# Designing an antibody against a DUF1904 domain-containing protein

Target sequence: MPHIVFRGITTEQLKHISKPLVEELAEICECGTDNFTLELPSSTFVFNGEEIEAFPLIEVKWFERGQEIRNRFAKAITTYVMDFGLPEVEVVFTVFTESAYYINGKHCAS

Starting antibody Fv, with heavy and light chains each numbered sequentially: VH: QVQLQQSGTELVMPGASVKMSCKASGYNILRYSIHWVKQRPGQGLEWIGSIFPKNDHISHNEKFKGKATLTVDESSSTAYMQLSSLTSEDSAVYFCSRQGRTTTLLDYWGQGTSVTVSS VL: DIVLTQSPAILSVSPGERVSFSCRASQNIDSLLHWYQQRTNESPRLIIKYASKLESGIPSRFSGSGSGTDFTLSINSVESEDIADYYCQQSPKLPYTFGGGTKLELK

A model of the two together, with the target as the first chain:
């Protein structure tokens, strides 16, 4: 159930990589590609009282799979985004708790 | 306003090196990649490489690896490209350009530096 | 490397005519193609981004279309200031590559 939130790239860029990236990430996780959600929210970056240009900041929200799998996820995302010619990419992970994740009113810890 | 001012025309000998400059103004040079593009007389455009000053990340077209060296002097807001072991094939106009941080577009260009390698 | 093939090499047209420039990619690049104008003795200028989006400050007579491997730049009524070389450029993959260019001239 990885939910991946992309900031600081364009819709055109995300659409271009979405299929091959998800195929690679699903292989790393040993799960189906239908487990992935990719999101590109509108965002405003602010620094020192001023609006600044966004930069690639990707958040992976998932159930924890250990450091080795996390490293491979981060590397794959970074490679696809840097291949556009973007010189700086940040990838951050946020871990779901199973009892806090609900589908149709039922949590995933049962 | 964003401006990229390039150094003047260079006439150089085969086998020598040349170092050209691209002075940035109107923005923070640390926050944007500078790209370099070659145009031979009457010919199209060739991407040479880029440098991101904040972390010194450099990308090269393999054709120019070893030929072109990209640097930045942060204190003077100036990007540099050095071409080594010059041949007549290096005679061209060289442009610097600023890349947008998210879009990868080359949206601001310098006026170009003409390099002529005497035969 | 992604090869971009532009055709024709030269377009000769009368003022007010519609003109189209072709760019073909050696592999699928979706809409990640950009068009530049370069007038004589000037640097390139971005005019169309992402195949079809007009850059700010560019006249509305310019338009772009295409996706995948086949792309078209159009000027619906050519003006004398449009005399220039036109280049396409791809951005999904380093190294960035440009087409060989199409020269627009007036009869």
């Amino acid at each position: 159930m990885p939910h991946i939130v992309f900031r600081g790239i364009t819709t055109e860029q995300l659409k271009h990589i979405s299929k091959p990236l998800v195929e690679e990430l699903a292989e790393i996780c040993e799960c189906g590609t239908d487990n992935f959600t990719l999101e590109l929210p509108s965002s405003t970056f602010v620094f020192n009282g001023e609006e600044i240009e966004a930069f690639p900041l990707i958040e992976v929200k998932w159930f924890e799979r250990g450091q080795e799998i996390r490293n491979r996820f981060a590397k794959a995302i970074t490679t696809y985004v840097m291949d556009f010619g973007l010189p700086e990419v940040e990838v951050v992970f946020t871990v779901f708790t199973e009892s806090a994740y609900y589908i149709n009113g039922k949590h995933c810890a049962s | 306003q964003v401006q990229l001012q390039q150094s003047g025309t260079e006439l150089v000998m085969p086998g020598a090196s040349v170092k050209m400059s691209c002075k940035a103004s109107g923005y923070n040079i640390l926050r944007y990649s500078i790209h370099w593009v070659k145009q031979r007389p009457g010919q199209g455009l060739e991407w040479i490489g880029s440098i991101f000053p904040k972390n010194d990340h450099i990308s090269h077209n393999e054709k120019f690896k070893g030929k072109a060296t990209l640097t930045v002097d942060e204190s003077s807001s100036t990007a540099y490209m050095q071409l080594s072991s010059l041949t007549s094939e290096d005679s061209a106009v060289y442009f610097c350009s600023r890349q947008g941080r998210t879009t990868t577009l080359l949206d601001y260009w310098g006026q170009g530096t003409s390099v002529t390698v005497s035969s | 490397d992604i090869v971009l093939t532009q055709s024709p090499a030269i377009l000769s047209v009368s003022p007010g005519e519609r003109v189209s420039f072709s760019c073909r990619a050696s592999q699928n690049i979706d809409s990640l193609l950009h068009w530049y104008q370069q007038r004589t003795n000037e640097s390139p200028r971005l005019i169309i981004k992402y195949a079809s989006k007009l850059e700010s400050g560019i006249p509305s007579r310019f338009s772009g279309s295409g996706s995948g491997t086949d792309f078209t730049l159009s000027i619906n009524s050519v003006e004398s200031e449009d005399i220039a070389d036109y280049y396409c450029q791809q951005s999904p993959k380093l190294p960035y590559t440009f087409g060989g260019g199409t020269k627009l001239e007036l009869k």

All structures and binding effects here are computed estimates that only experiments could confirm.

## Step 1: CDR-H2

What happens when heavy histidine 57 is changed to tyrosine? Predicted binding is essentially unchanged.

Heavy His57 rests against Pro87 in a target loop. The longer tyrosine keeps that contact and also reaches target Met82. Either aromatic ring can offer a flat face to proline, and the extra reach seems to add little. The starting antibody remains the best design so far.

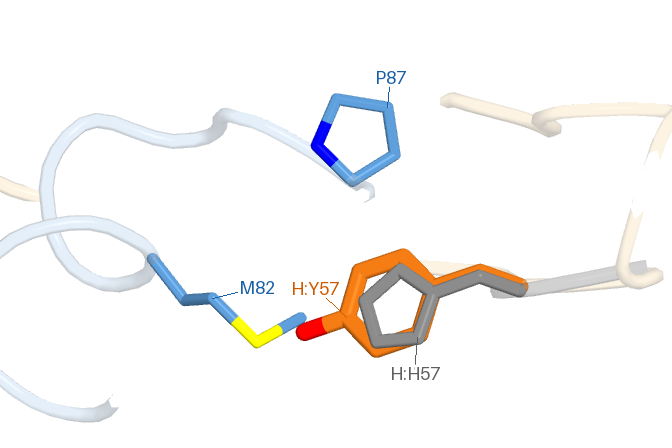
Heavy histidine 57 to tyrosine beside target Met82 and Pro87, with the old side chain gray, the new one orange and target residues blue. These views use one predicted model apiece and draw its polar contacts as dashes; the text counts only contacts that most of the models share.

## Step 2: CDR-H1

How does the antibody respond to swapping heavy tyrosine 32 to leucine? The swap reduces predicted binding.

Heavy Tyr32 both lies against target Glu53 and hydrogen-bonds to it. Leucine still touches the glutamate, but its hydrocarbon side chain cannot form the bond. Heavy Arg31 settles against target Ile52, which does not make up the difference. The likely lesson is that this acidic target residue needs a polar partner, so tyrosine stays.

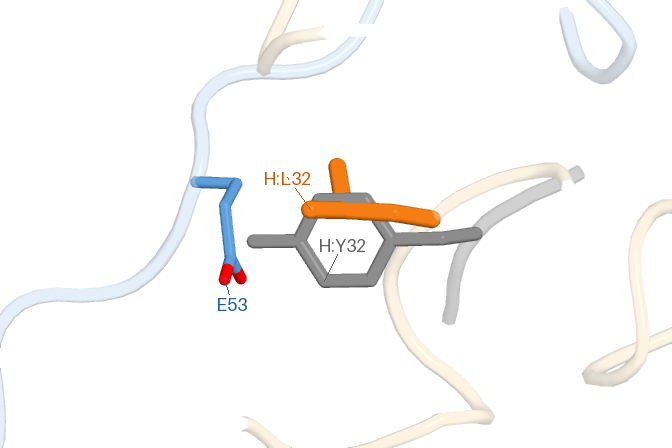
Heavy tyrosine 32 to leucine, next to target Glu53.

## Step 3: CDR-H3, CDR-L1 and CDR-L3

What is the combined effect of heavy threonine 102 to isoleucine, light isoleucine 29 to valine and light leucine 94 to lysine? Predicted binding is greatly reduced.

Beforehand, heavy Thr102 sits against target Gly8 and Ala54, with its backbone hydrogen-bonded to target Gln13. Light Ile29 only grazes target His16. Light Leu94 covers target Gly85 and makes a backbone-to-backbone hydrogen bond with target Asp83.

The variant has no reliable modelled position on the target, so its contacts cannot be read. Added bulk at heavy 102 or a new charge at light 94 could be responsible, but no single swap can be blamed. None is kept.

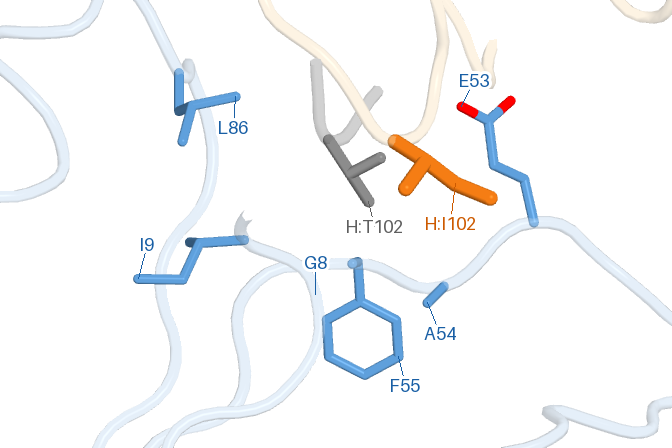
Heavy threonine 102 to isoleucine, overlaid on the earlier design's pose near target Gly8, Glu53 and Ala54.

## Step 4: CDR-H1

What does heavy arginine 31 to lysine do? It leaves predicted binding about the same.

Heavy Arg31 only brushes target Ile52, and lysine makes no consistent contact with the target. The positive charge is preserved and there is little interaction to lose, which probably explains the indifference. Arginine is retained.

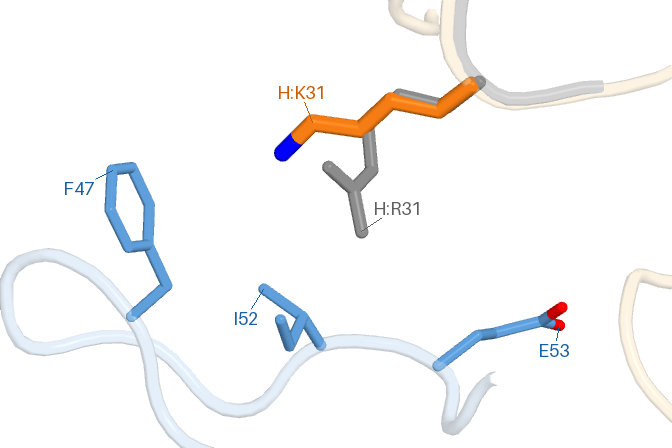
Heavy arginine 31 to lysine, with target Phe47, Ile52 and Glu53.

## Step 5: CDR-L3

How does light proline 92 to alanine fare? Predicted binding is improved.

Both proline and alanine lie against His16, on a target helix. The difference appears nearby, where light Leu32 now also meets target Phe84. Alanine is smaller and frees the backbone from proline's ring, which may let the light-chain loops settle more closely around these target residues. This variant becomes the best design so far.

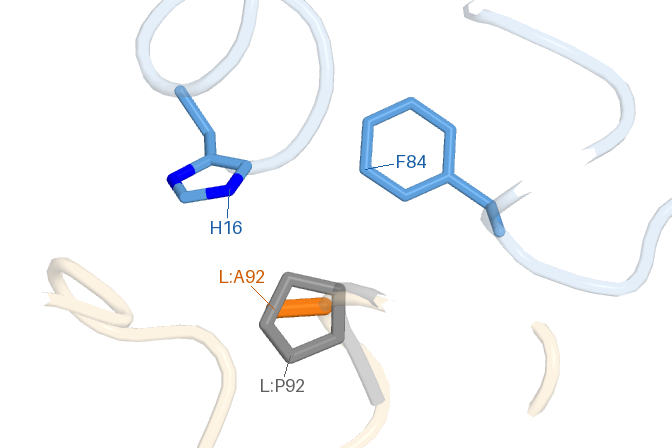
Light proline 92 to alanine, near target His16 and Phe84.

## Step 6: CDR-L3

What follows from changing light serine 91 to tryptophan? There is a large reduction in predicted binding.

Light Ser91 scarcely reaches target Phe84, whereas tryptophan presses against it and hydrogen-bonds to its backbone. Heavy Gln99 and light Tyr96 gain hydrogen bonds to the backbone of target Gly85 and Asp83, respectively, and light Tyr50 meets target Thr10.

However, light Leu94 loses its backbone bond to target Asp83 and its contact with target Gly85, while heavy Thr102 loses its bond to target Gln13. The bulky ring seems to make room for itself by displacing its neighbours, so new contacts need not mean a better fit. Serine stays.

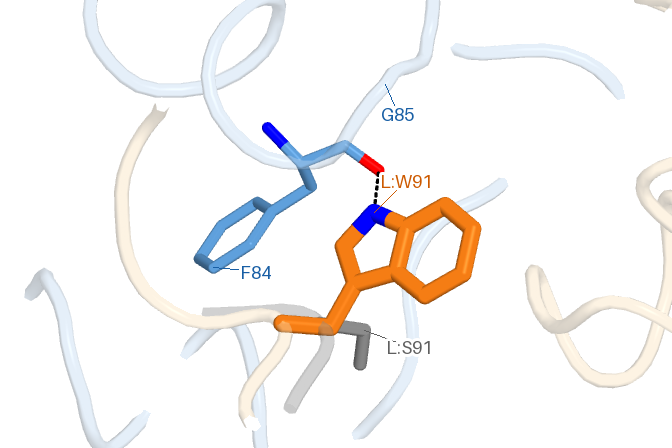
Light serine 91 to tryptophan, beside target Phe84 and Gly85.

## Step 7: CDR-L1

What comes of swapping light leucine 32 to methionine? Compared with the best design so far, predicted binding is reduced.

Light Leu32 nestles among the target's helical residues Glu12, Gln13, His16 and Phe84. Methionine touches the same set, and light Tyr50 gains a contact with target Thr10, so the contacts do not explain the decline. Possibly the branched leucine fills this space more snugly than a flexible, unbranched chain. The swap is dropped.

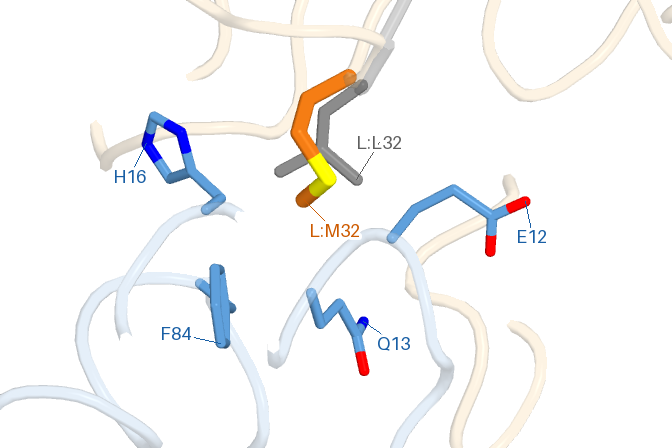
Light leucine 32 to methionine, among target Glu12, Gln13, His16 and Phe84.

## Step 8: CDR-L1

And what about light leucine 32 to threonine? Predicted binding is sharply reduced.

Leucine's contacts with target Glu12, Gln13, His16 and Phe84 give way to a model in which the antibody cannot be placed with confidence. Threonine is shorter and more polar, and probably cannot span that surface. Together with the methionine result, this suggests that both the size and the shape of leucine matter, and it is kept.

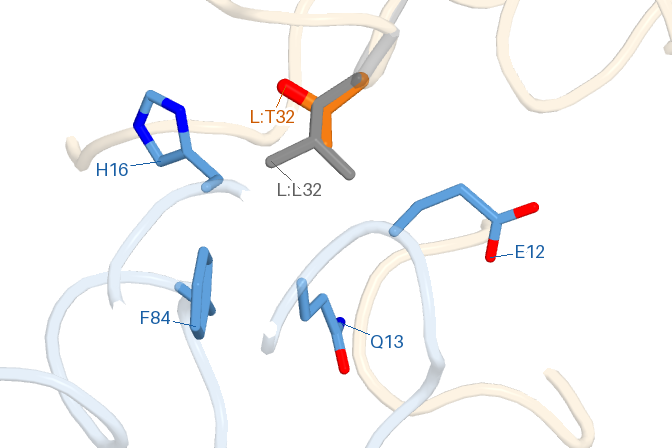
Light leucine 32 to threonine, superimposed on the earlier design's pose with target Glu12, Gln13, His16 and Phe84.

## Step 9: CDR-H1, CDR-H3 and CDR-L1

How do heavy serine 33 to tyrosine, heavy threonine 103 to serine and light leucine 32 to phenylalanine act together? They leave predicted binding much reduced.

Heavy Ser33 originally skims target Pro87, heavy Thr103 skims target Thr10 and Gln13, and light Leu32 occupies its site against the target helices. After the swaps, no dependable bound arrangement emerges. Either new aromatic ring could crowd the interface. Trouble at light 32 would fit the earlier steps, but this combination cannot establish it. All three swaps are discarded.

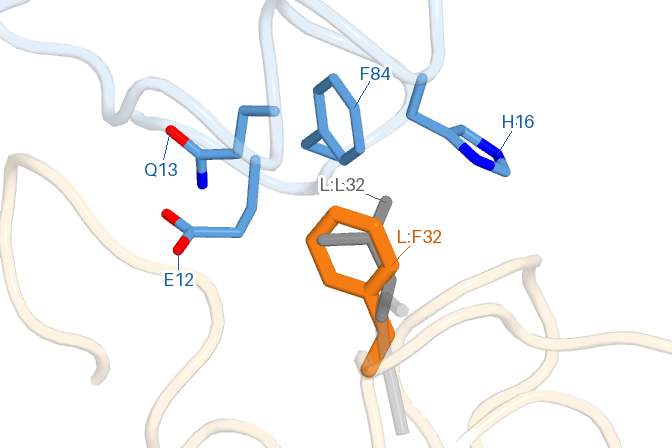
Light leucine 32 to phenylalanine, with target Glu12, Gln13, His16 and Phe84.

## Step 10: CDR-L3

What is the effect of light leucine 94 to phenylalanine? With this swap, predicted binding is reduced.

Like leucine, phenylalanine covers target Gly85 and keeps the backbone-to-backbone hydrogen bond with target Asp83. The contacts therefore offer no explanation, although a broad, rigid ring may sit less comfortably where the backbones approach so closely. Leucine remains.

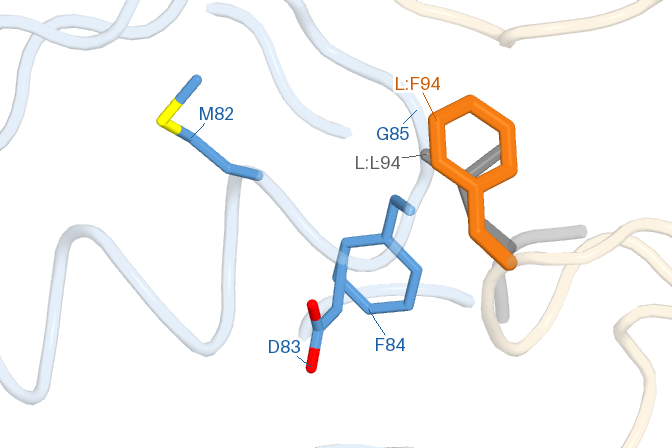
Light leucine 94 to phenylalanine, near target Met82, Asp83, Phe84 and Gly85.

## Step 11: CDR-L2

Where does light tyrosine 50 to phenylalanine lead? It improves predicted binding.

The swap removes only a hydroxyl, and either ring lies against target Glu12. The contact changes occur in CDR-H3. Heavy Thr102 trades its packing against target Ala54 for a hydrogen bond to that residue's backbone, and it also meets target Ile9. Heavy Thr103 comes to rest on target Thr10. The benefit may thus be indirect, arising from how this loop settles. The best design so far now carries light Ala92 and Phe50.

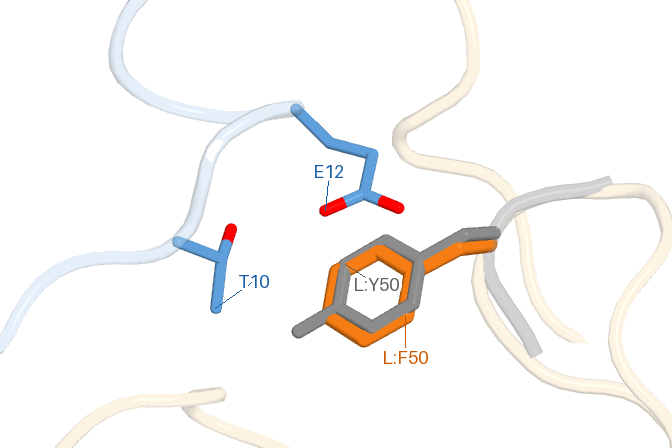
Light tyrosine 50 to phenylalanine, beside target Thr10 and Glu12.

## Step 12: CDR-H2, CDR-H3 and CDR-L2

What results from combining heavy aspartate 56 to leucine, heavy threonine 104 to tryptophan and light phenylalanine 50 to tyrosine? Together they give improved predicted binding.

Heavy 56 has no lasting target contact in either form. Heavy Thr104 touches target Phe84 and Leu86, whereas tryptophan spreads across target Pro56, Leu86 and Pro87 and hydrogen-bonds to the backbone of target Gly8. Its large nonpolar ring and NH donor suit such a patch. Light Tyr50 keeps the contact with target Glu12 and adds target Thr10.

Elsewhere, heavy Arg31 forms a salt bridge with target Glu53, and heavy Gln99 and Arg101 hydrogen-bond to the backbone of target Gly85 and Ala54, respectively. Heavy Lys54 no longer packs against target Glu88, nor heavy Thr102 against target Gly8 and Ile9. This step alone cannot divide the credit, and all three swaps enter the best design so far.

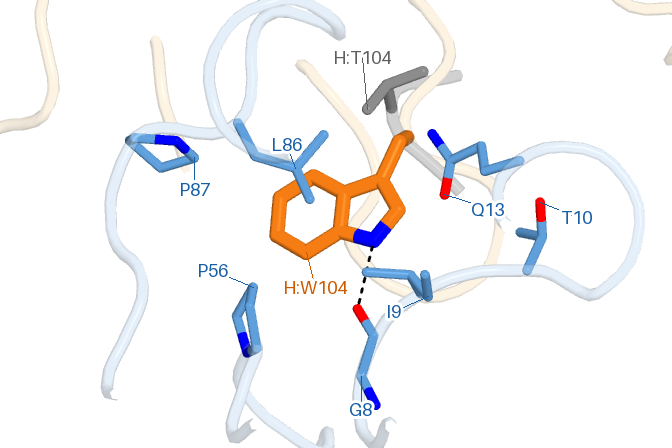
Heavy threonine 104 to tryptophan, with target Gly8, Pro56, Leu86 and Pro87 among the surrounding residues.

## Step 13: CDR-H2, CDR-L2 and CDR-L3

What happens with heavy asparagine 55 to aspartate, light tyrosine 50 to histidine and light tyrosine 96 to phenylalanine? Predicted binding is reduced for this set.

Heavy Asn55 hydrogen-bonds to the backbone of target Pro87, but aspartate, which lacks its donor group, loses steady contact. Light Phe96 still lies against target Phe84 and Gly85, without tyrosine's hydroxyl bond to the Phe84 backbone. Light His50 keeps the contacts with target Thr10 and Glu12, and heavy Thr103 gains one with target Thr10. The lost hydrogen bonds are a plausible cause, though no swap is isolated. The set is not carried forward.

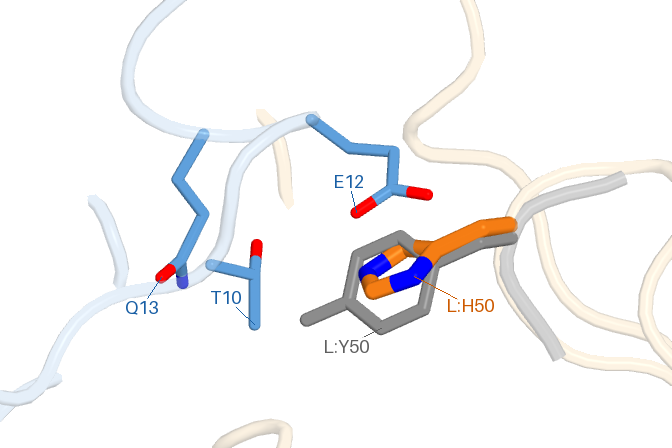
Light tyrosine 50 to histidine, near target Thr10, Glu12 and Gln13.

## Step 14: CDR-H2, CDR-H3 and CDR-L3

How does the design respond to heavy phenylalanine 52 to tyrosine, heavy tryptophan 104 to proline and light tyrosine 96 to arginine? Predicted binding is severely reduced.

Heavy Phe52 normally rests on target Pro87 and Glu88, heavy Trp104 bridges target Gly8 and the nonpolar patch, and light Tyr96 holds target Phe84 and Gly85. The variant yields no trustworthy model of the complex. Proline removes a large ring and constrains the loop, while arginine brings charge to a nonpolar surface. Either could be costly, and the added hydroxyl at heavy 52 cannot be judged separately. None of the swaps is adopted.

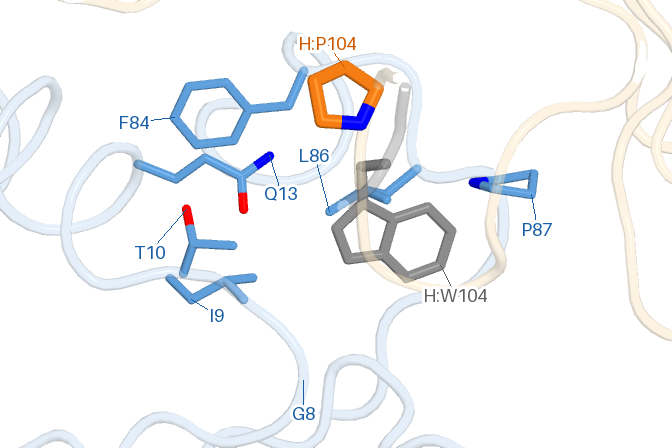
Heavy tryptophan 104 to proline, with target Gly8, Phe84, Leu86 and Pro87 among the residues drawn.

## Step 15: CDR-H3

What does heavy tryptophan 104 to threonine do by itself? This reversal reduces predicted binding.

Threonine returns to target Phe84 and Leu86, giving up target Pro56, Pro87 and the bond to Gly8. Heavy Lys54 again packs against target Glu88, and heavy Thr102 regains target Gly8 and Gln13. However, the heavy Arg31 salt bridge disappears, as do the bonds from heavy Gln99 and Arg101 to the target backbone.

This isolates tryptophan as a contributor to the gain in step 12, and suggests that it also positions other heavy-chain residues. It stays.

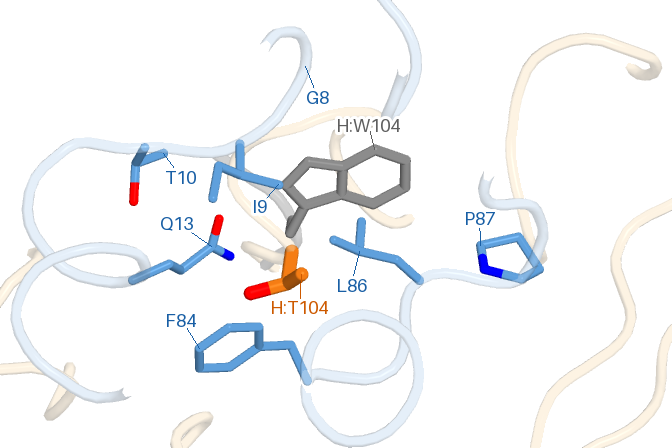
Heavy tryptophan 104 to threonine, near target Gly8, Phe84, Leu86 and Pro87.

## Step 16: CDR-L2

With heavy Trp104 and Leu56 present, how does light tyrosine 50 to phenylalanine fare? Predicted binding is effectively unchanged.

Both rings lie against target Thr10 and Glu12. The advantage seen in step 11 thus appears to depend on context, perhaps because heavy Trp104 now determines how CDR-H3 sits. Tyrosine is retained.

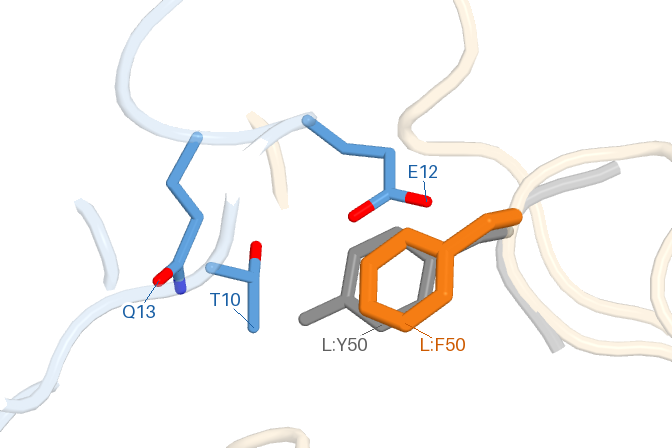
Light tyrosine 50 to phenylalanine, with target Thr10, Glu12 and Gln13.

## The resulting antibody

The best design overall comes from step 12: VH: QVQLQQSGTELVMPGASVKMSCKASGYNILRYSIHWVKQRPGQGLEWIGSIFPKNLHISHNEKFKGKATLTVDESSSTAYMQLSSLTSEDSAVYFCSRQGRTTWLLDYWGQGTSVTVSS VL: DIVLTQSPAILSVSPGERVSFSCRASQNIDSLLHWYQQRTNESPRLIIKYASKLESGIPSRFSGSGSGTDFTLSINSVESEDIADYYCQQSAKLPYTFGGGTKLELK

It differs from the start by light proline 92 to alanine, heavy aspartate 56 to leucine and heavy threonine 104 to tryptophan. Its predicted binding is greatly improved, and the interface is modelled with confidence. Heavy Leu56 is never tested alone, so its value remains unknown.

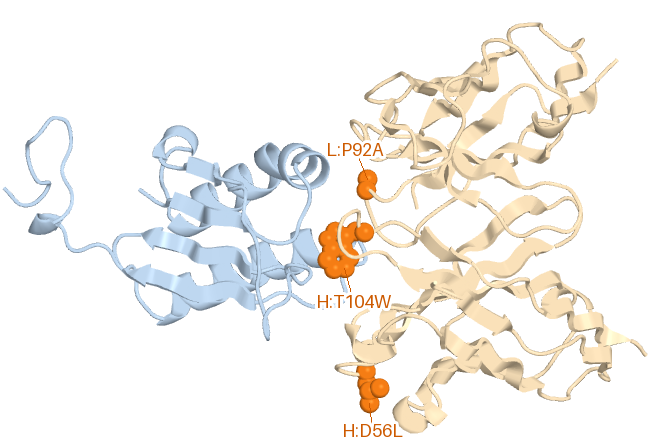
The final complex, with the target pale blue, the antibody pale orange and side chains that differ from the start as orange spheres.

## What this target wants from a binder

The predictions favor tryptophan at heavy 104, where it covers target Pro56, Leu86 and Pro87 and donates a hydrogen bond to target Gly8. Against the target helices, they favor leucine at light 32 and a small alanine at light 92. Leucine is also preferred at light 94, while light 50 accepts tyrosine or phenylalanine once heavy Trp104 is present.

The target's acidic residues appear to want polar or positive partners. Heavy Tyr32 and Arg31 engage target Glu53, heavy Lys54 and Arg101 pair with target Glu88, and light Lys53 pairs with target Glu12. Donors at heavy 55, heavy 99 and light 96 meet the target backbone between Phe84 and Pro87. Among these, only heavy Tyr32 is shown to matter by a single swap.

The predictions argue against bulky rings at light 91 and 94, against replacing light Leu32, and against shrinking heavy Trp104 or removing the hydrogen-bonding side chain at heavy 32. They favor a large side chain where the target has room for one and the neighbouring loops can still fit.